Biochemist: The target is a bacterial methylated-DNA--protein-cysteine methyltransferase: MPEATFIYKQSYPIRTQMPNNYIKEIIKQLDEYFAGSRQHFNLTLAYHGTPFQQAVWKALQEIPYGSTCSYSDIARRIGKAAACRAVGQAIHRNPIALIIPCHRVIAKNGQLVGFSGGLRIKQWLLDFEKQTVIRQTAAGR

The starting minibinder is: QDDDDDDDEELEIEVTVEVEDEDGNEVKVTVKFKYIKSPGDSDNVVEIFALIQSYIVKYMYSR

Here is the predicted structure of the unmutated complex.
Amino acid sequence: MPEATFIYKQSYPIRTQMPNNYIKEIIKQLDEYFAGSRQHFNLTLAYHGTPFQQAVWKALQEIPYGSTCSYSDIARRIGKAAACRAVGQAIHRNPIALIIPCHRVIAKNGQLVGFSGGLRIKQWLLDFEKQTVIRQTAAGR
Amino acid sequence: QDDDDDDDEELEIEVTVEVEDEDGNEVKVTVKFKYIKSPGDSDNVVEIFALIQSYIVKYMYSR
Repeated sequence: MPEATFIYKQSYPIRTQMPNNYIKEIIKQLDEYFAGSRQHFNLTLAYHGTPFQQAVWKALQEIPYGSTCSYSDIARRIGKAAACRAVGQAIHRNPIALIIPCHRVIAKNGQLVGFSGGLRIKQWLLDFEKQTVIRQTAAGR
Repeated sequence: QDDDDDDDEELEIEVTVEVEDEDGNEVKVTVKFKYIKSPGDSDNVVEIFALIQSYIVKYMYSR
């Protein structure tokens, strides 16, 4: 009998069937990320967004592993330096946190502002990536 | 209040992960996530989001 279980509960029922091979590939990449051997996800996901939202989410994916940038940095990167508030809104609507690394965007003063699972998880992800880079550097990589 | 995004649906997703404590006992950890679902998003995206959050919780609490 399998002994490893994940139990999750949704606030309302969602009934869907996804191909088993697709789920296995997502799980494989998640295991690699948390083992510290994967810094970039290679997954095909179908989600919707305005051209502005998609530009923001693409810019998020350009933030290097273990690094952070500000909301105004993202606004500048997409050529809309005055749109910092709208950038924050697009980040809040990120359909797949972690894969699109919204946790890497913080306030200019270093303060964490928002994350769908709360700031404790956001801080944990930032610390995890930072510690992984430090361990790799200490090992001579 | 002045922003109007009433086409979106805010969901509360509960994720429960079973982990071992220091004594080897199995304990359950539940974390709630807010998810904003756009009308055009499929339910598959929400389930992938929940799966990813379950992995974050698992690794966060397994250290």

All structures and binding outcomes here are computed predictions, not measurements.

How is recognition of the target affected by valine in place of the binder's Leu11, isoleucine in place of Leu51 and arginine in place of Tyr59?

Structural biologist: Predicted recognition suffers, so the starting design remains the incumbent. Tyr59, on the binder's helix, hydrogen-bonds to target Asp31 and rests against Phe34. Arginine keeps Phe34 and reaches Trp124, but gives up Asp31. That may be the cost, although binder Tyr55 picks up Asp31 and the other changes could contribute.

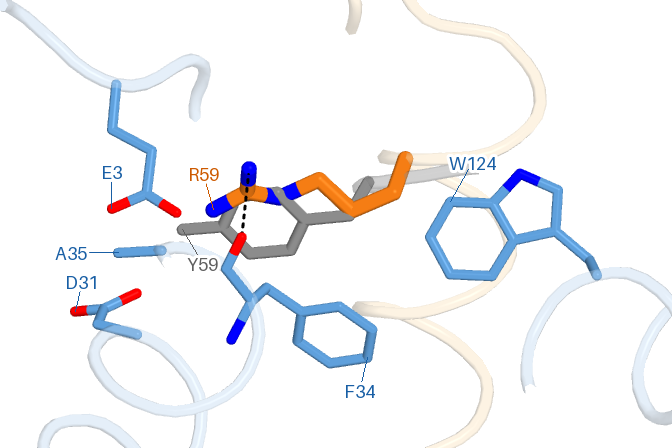
Arginine in place of Tyr59 near target Asp31, Phe34 and Trp124, with the old side chain gray, the new one orange and target residues blue. Dashes in these pictures mark polar contacts in a single prediction; the text goes by what most predictions agree on, which may be fewer bonds.

Biochemist: Tell me whether lysine in place of Gly40 affects binding.

Structural biologist: It seems to: predicted binding improves, making this the incumbent. This loop position keeps its backbone hydrogen bond to target His48, and now also lays a side chain against that histidine, which probably explains the gain.

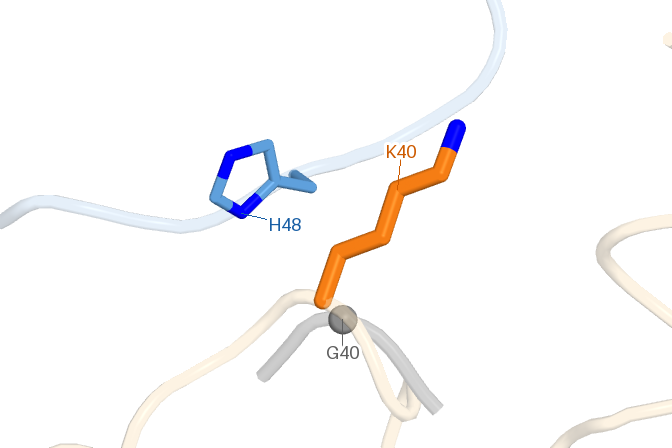
Lysine in place of Gly40, beside target His48.

Biochemist: What's the effect of valine in place of each of Glu9, Ile13 and Ile52, with proline in place of Glu18?

Structural biologist: Positive, as modelled, and all four carry forward. On the helix, the smaller Val52 still meets the target's hydrophobic Leu30, Leu98 and Ile99. On the first strand, Val9 loses a hydrogen bond to target Tyr12, Pro18 gains contact with that ring, and Val13 draws away from target Tyr8. No single change can take the credit.

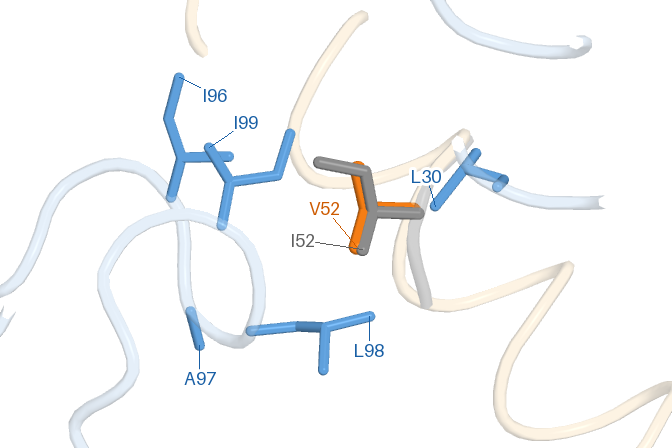
Valine in place of Ile52, among target Leu30, Leu98 and Ile99.

Biochemist: Does the binder bind better with methionine in place of Asp41?

Structural biologist: No, the prediction is about the same, and the incumbent stays. This loop aspartate touches target Tyr47 and hydrogen-bonds to His48, whereas methionine lies against Pro95. Nonpolar contact appears to compensate for the lost bonds.

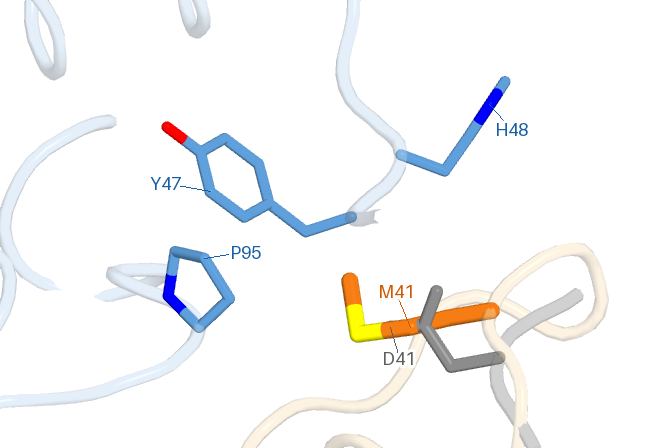
Methionine in place of Asp41, with target Tyr47, His48 and Pro95.

Biochemist: Could you help me understand the effect of histidine in place of Glu12, valine in place of Leu51 and phenylalanine in place of Met60?

Structural biologist: Predicted recognition looks essentially the same, so none is kept. The binder shifts, and Val51 only grazes the target where leucine fits snugly. Phe60 meets the same target residues as methionine, Arg120, Ile121 and Trp124, suggesting that either hydrophobic side chain serves.

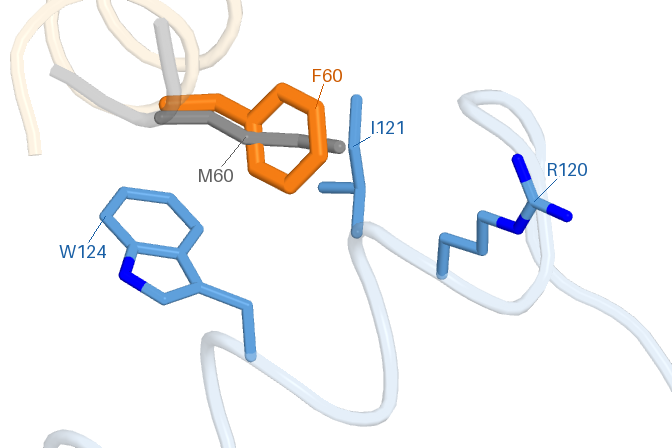
Phenylalanine in place of Met60, near target Arg120, Ile121 and Trp124.

Biochemist: Tell me whether valine in place of Leu51 matters by itself.

Structural biologist: It doesn't appear to alter predicted binding, and leucine stays. From the helix, leucine reaches target Ile14, Ile26 and Ile27, while the shorter valine retains only Ile14. That extra reach seems dispensable here.

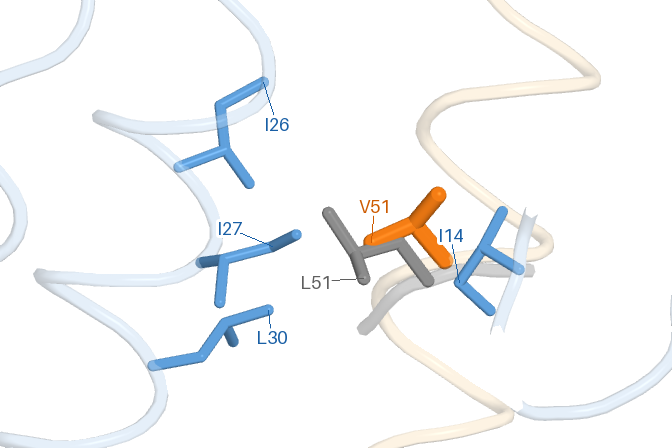
Valine in place of Leu51, with target Ile14, Ile26 and Ile27.

Biochemist: What's the effect of glutamine in place of Arg63?

Structural biologist: Neutral, by prediction, so the incumbent stands. The binder's terminal arginine leans on target Trp124 and Phe128 but sits near the positive Arg135. Glutamine makes no lasting contact, so lost packing may offset relief from repulsion.

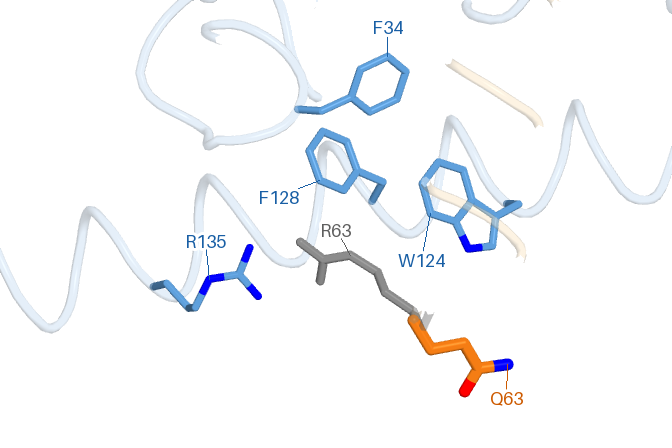
Glutamine in place of Arg63, with target Trp124, Phe128 and Arg135.

Biochemist: Is binding better with glutamate in place of Asp41?

Structural biologist: No, it is predicted to be about the same, and aspartate stays. The longer acid preserves the charge, the contact with target Tyr47 and the hydrogen bond to the His48 backbone, so it plausibly does the same job.

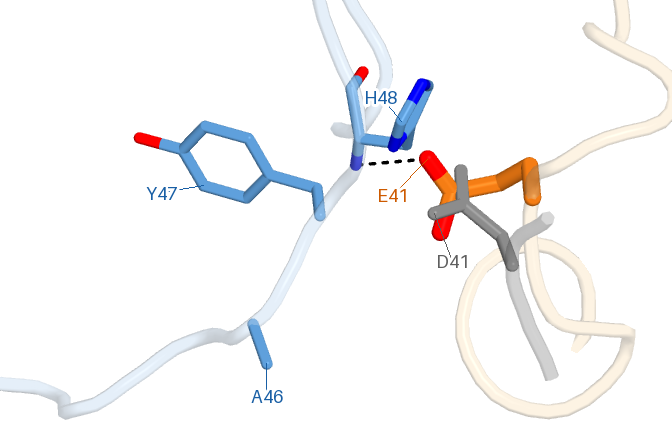
Glutamate in place of Asp41, beside target Tyr47 and His48.

Biochemist: I wonder how recognition responds to glutamine in place of Glu10, aspartate in place of Glu12, leucine in place of Glu14 and arginine in place of Lys40.

Structural biologist: It looks essentially unchanged in the prediction, and the incumbent holds. The binder shifts, with Asp12 and Leu14 pairing backbone to backbone with target Ile7 and Thr5. Such pairing uses main-chain atoms, which may explain the strand's tolerance. Arg40 engages target His48 just as lysine does.

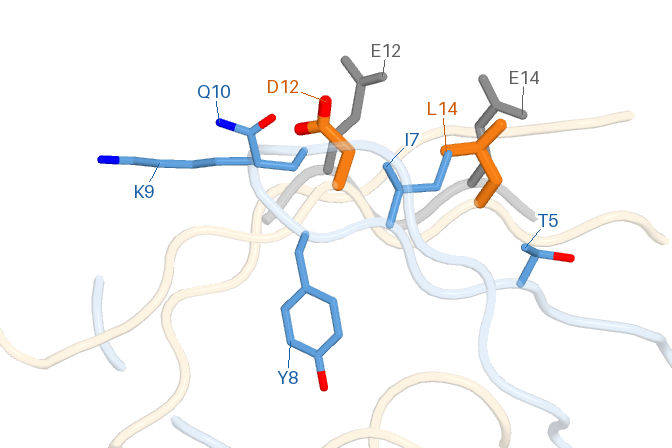
Leucine in place of Glu14 and aspartate in place of Glu12, along target Thr5, Ile7 and Lys9.

Biochemist: Tell me whether binding moves with threonine in place of Glu10, leucine in place of Glu12, tryptophan in place of Thr16 and serine in place of Lys40.

Structural biologist: It seems to: predicted binding weakens sharply, and the variant is dropped. The new strand residues make little or no contact, and the binder repositions. Its Ser40 and Asp41 lose hydrogen bonds to target His48, and its Tyr35 loses one to target Pro95. A loosened grip around the loop may be responsible, but no one change is isolated.

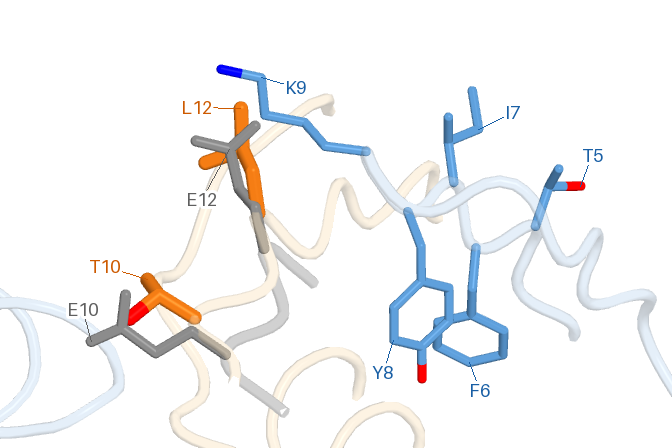
Leucine in place of Glu12 and threonine in place of Glu10, near target Phe6, Ile7 and Tyr8.

Biochemist: What does lysine in place of Arg63 do to binding?

Structural biologist: Nothing, as predicted, so arginine stays. The binder shifts and lysine finds no stable partner. As with glutamine, losing target Trp124 and Phe128 while leaving Arg135 seems to have little net effect.

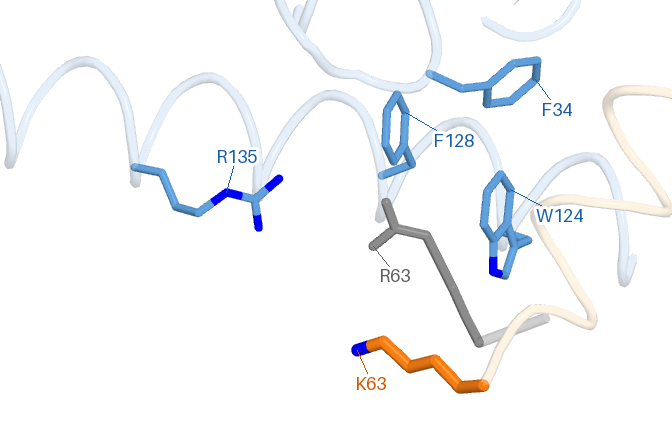
Lysine in place of Arg63, with target Trp124, Phe128 and Arg135.

Biochemist: Does it bind better with glutamate in place of Asp3, methionine in place of Asp41 and alanine in place of Ser54?

Structural biologist: Yes, it is predicted to, and this becomes the incumbent. Met41 trades target Tyr47 and His48 for Pro95, and the binder resettles, bringing its Val45 against target Tyr47 and Pro95 and its Ala50 against target Phe6. Glu3 has no persistent contact and Ala54 only brushes the target. Since Met41 alone is neutral, the gain presumably needs one or both of these, perhaps through the repositioning.

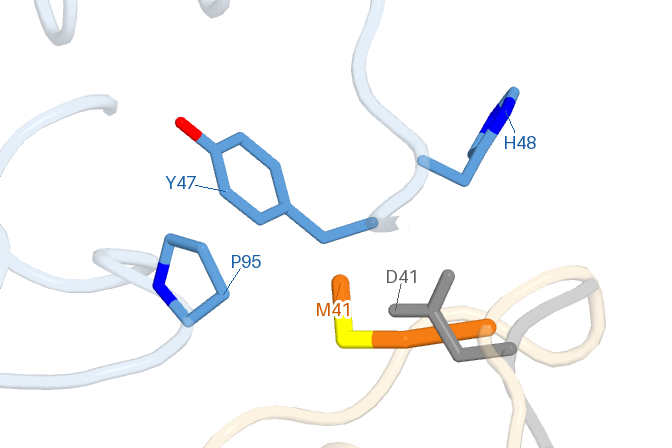
Methionine in place of Asp41, near target Tyr47, His48 and Pro95.

Biochemist: Help me understand the effect of asparagine in place of Asp4, phenylalanine in place of Asp43 and tyrosine in place of Ile56.

Structural biologist: Predicted recognition suffers badly, so the incumbent remains. Ile56, on the helix, nestles among target Phe34, Leu98 and Leu125. Tyrosine loses Leu98 and extends to Phe115 and Ile121, while binder Phe33 loses target Ser116, Gly117 and Ile121. The larger ring may displace Phe33, though Asn4 also loses target Thr50 and Phe43 newly meets target Tyr12.

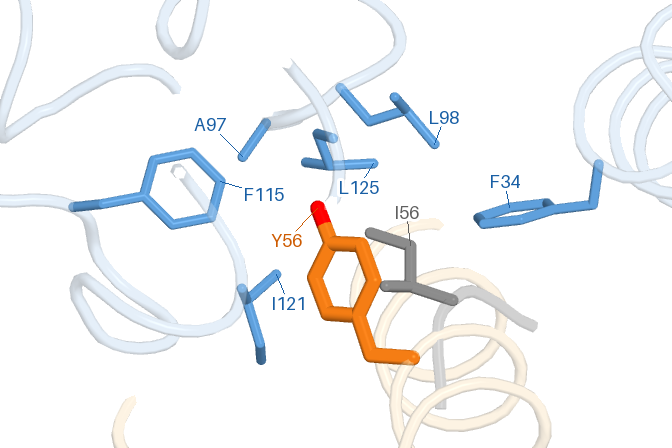
Tyrosine in place of Ile56, among target Phe34, Leu98, Phe115, Ile121 and Leu125.

Biochemist: Tell me whether binding is affected by tyrosine in place of Phe33, proline in place of Ile48, glutamine in place of Met60 and lysine in place of Arg63.

Structural biologist: It seems so: predicted binding weakens greatly, and none is kept. The binder cannot be placed reliably, so its new contacts are unknown. In the incumbent, Ile48 fits against target Met18, Tyr22, Ile26 and Ile96. Proline lacks the backbone hydrogen a helix needs, making it a suspect, but added polarity at binder positions 33 and 60 could hurt too.

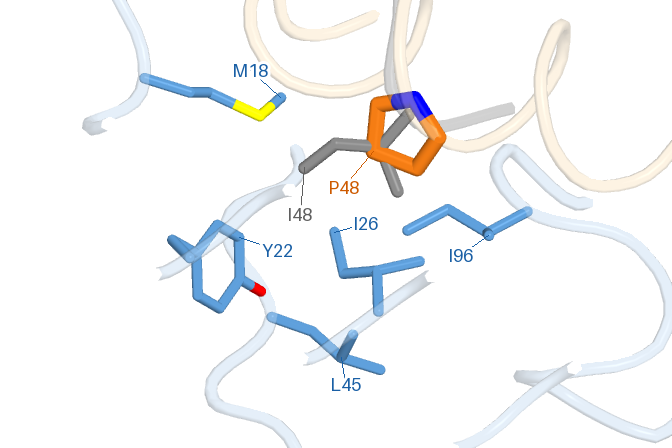
Proline in place of Ile48, with target Met18, Tyr22, Ile26 and Ile96.

Biochemist: What's the effect of leucine in place of Asp4, lysine in place of Glu14 and threonine in place of Ile56?

Structural biologist: Neutral, as computed, leaving the incumbent in place. Leu4 swaps target Thr50 for Arg93, and Lys14 forfeits a salt bridge to target Lys9 but touches Thr5. Thr56 loses target Leu98 yet retains Phe34 and Leu125, perhaps because it is compact and branched like isoleucine.

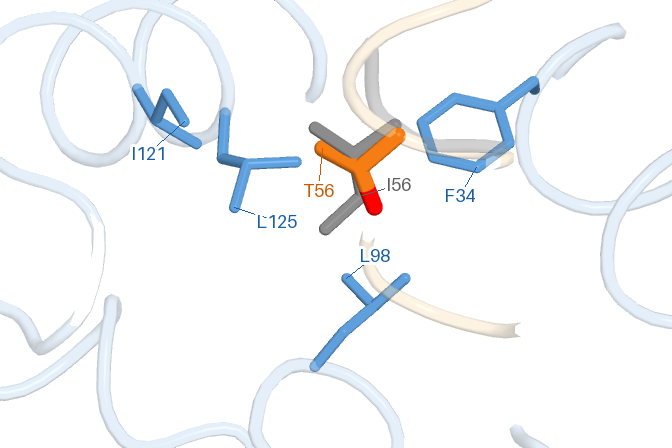
Threonine in place of Ile56, with target Phe34, Leu98 and Leu125.

Biochemist: Is binding better with tyrosine in place of Glu12, asparagine in place of Val46, phenylalanine in place of Tyr55 and glutamine in place of Arg63?

Structural biologist: No, it is predicted to be far worse, and the incumbent stays. Phe55 keeps target Ile27 and Leu30 and adds Met1 and Phe34, which hardly explains the drop. Asn46 puts a polar group where valine meets target Tyr8, and binder Tyr35 and Val45 both let go of target Pro95. Either could contribute.

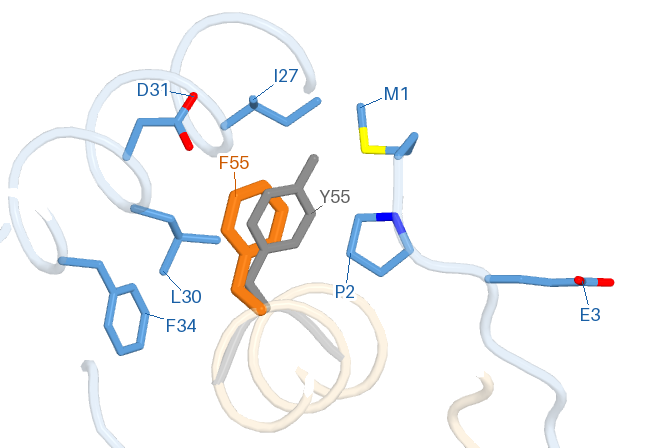
Phenylalanine in place of Tyr55, near target Met1, Ile27, Leu30 and Phe34.

Biochemist: I wonder what happens to recognition with valine in place of Phe33, tyrosine in place of Phe49, alanine in place of Leu51 and phenylalanine in place of Met60.

Structural biologist: It suffers heavily in the prediction, so these are discarded. Val33, on the second strand, loses target Gly117 and Ile121, and neighbouring Lys34 loses its backbone bond to target Ser116. Tyr49 exchanges packing on target Ile96 for a hydrogen bond to Ser116, and Ala51 keeps only target Phe6. Phe60 retains methionine's contacts and is tolerated in an earlier variant, so lost hydrophobic packing at the other positions seems the likelier cause.

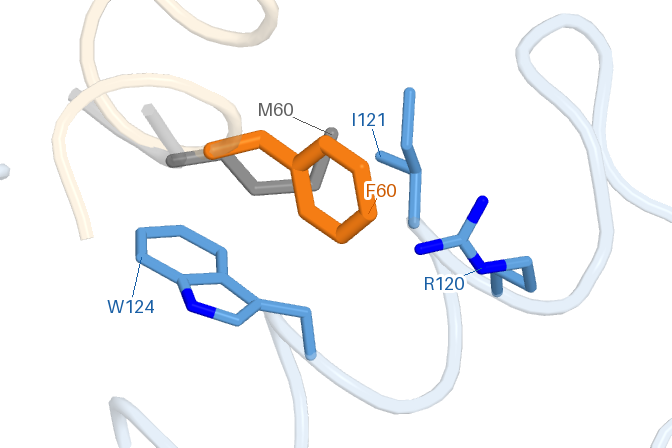
Phenylalanine in place of Met60, beside target Arg120, Ile121 and Trp124.

Biochemist: Which design comes out best overall?

Structural biologist: The incumbent with Glu3, Val9, Val13, Pro18, Lys40, Met41, Val52 and Ala54, predicted to bind far better than the start: QDEDDDDDVELEVEVTVPVEDEDGNEVKVTVKFKYIKSPKMSDNVVEIFALVQAYIVKYMYSR

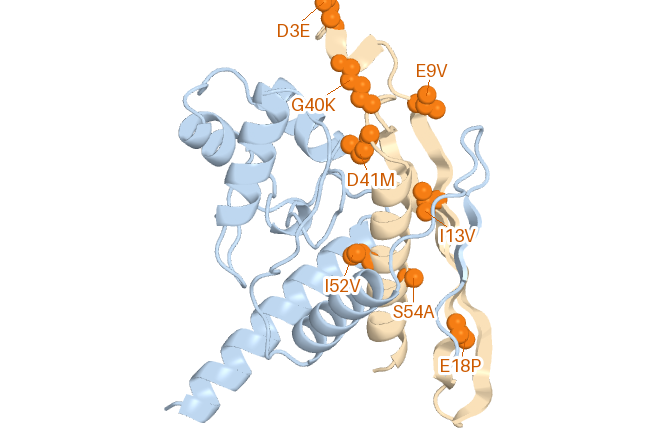
The whole final complex, with the target pale blue, the binder pale orange and side chains that differ from the start as orange spheres.

Biochemist: What does this target want from a binder?

Structural biologist: The predictions favor a hydrophobic helix face, with binder Ile48, Val52 and Ile56 covering the target surface around Ile26, Leu30, Phe34 and Leu98. Binder Tyr59 supplies a hydrogen bond to target Asp31, and position 60 accepts methionine or phenylalanine against target Trp124.

Beside the helix, they favor binder Phe33 against target Gly117 and Ile121, binder Tyr35, Met41 and Val45 around target Pro95, and a long side chain such as lysine or arginine at 40 against target His48. The first strand pairs through its backbone and tolerates several changes, as does the exposed position 63.

Avoid proline within the helix, a bulky ring at 56, a small residue at 33, and changes that release target Pro95. Those cautions are inferences, since each comes from variants carrying several changes at once.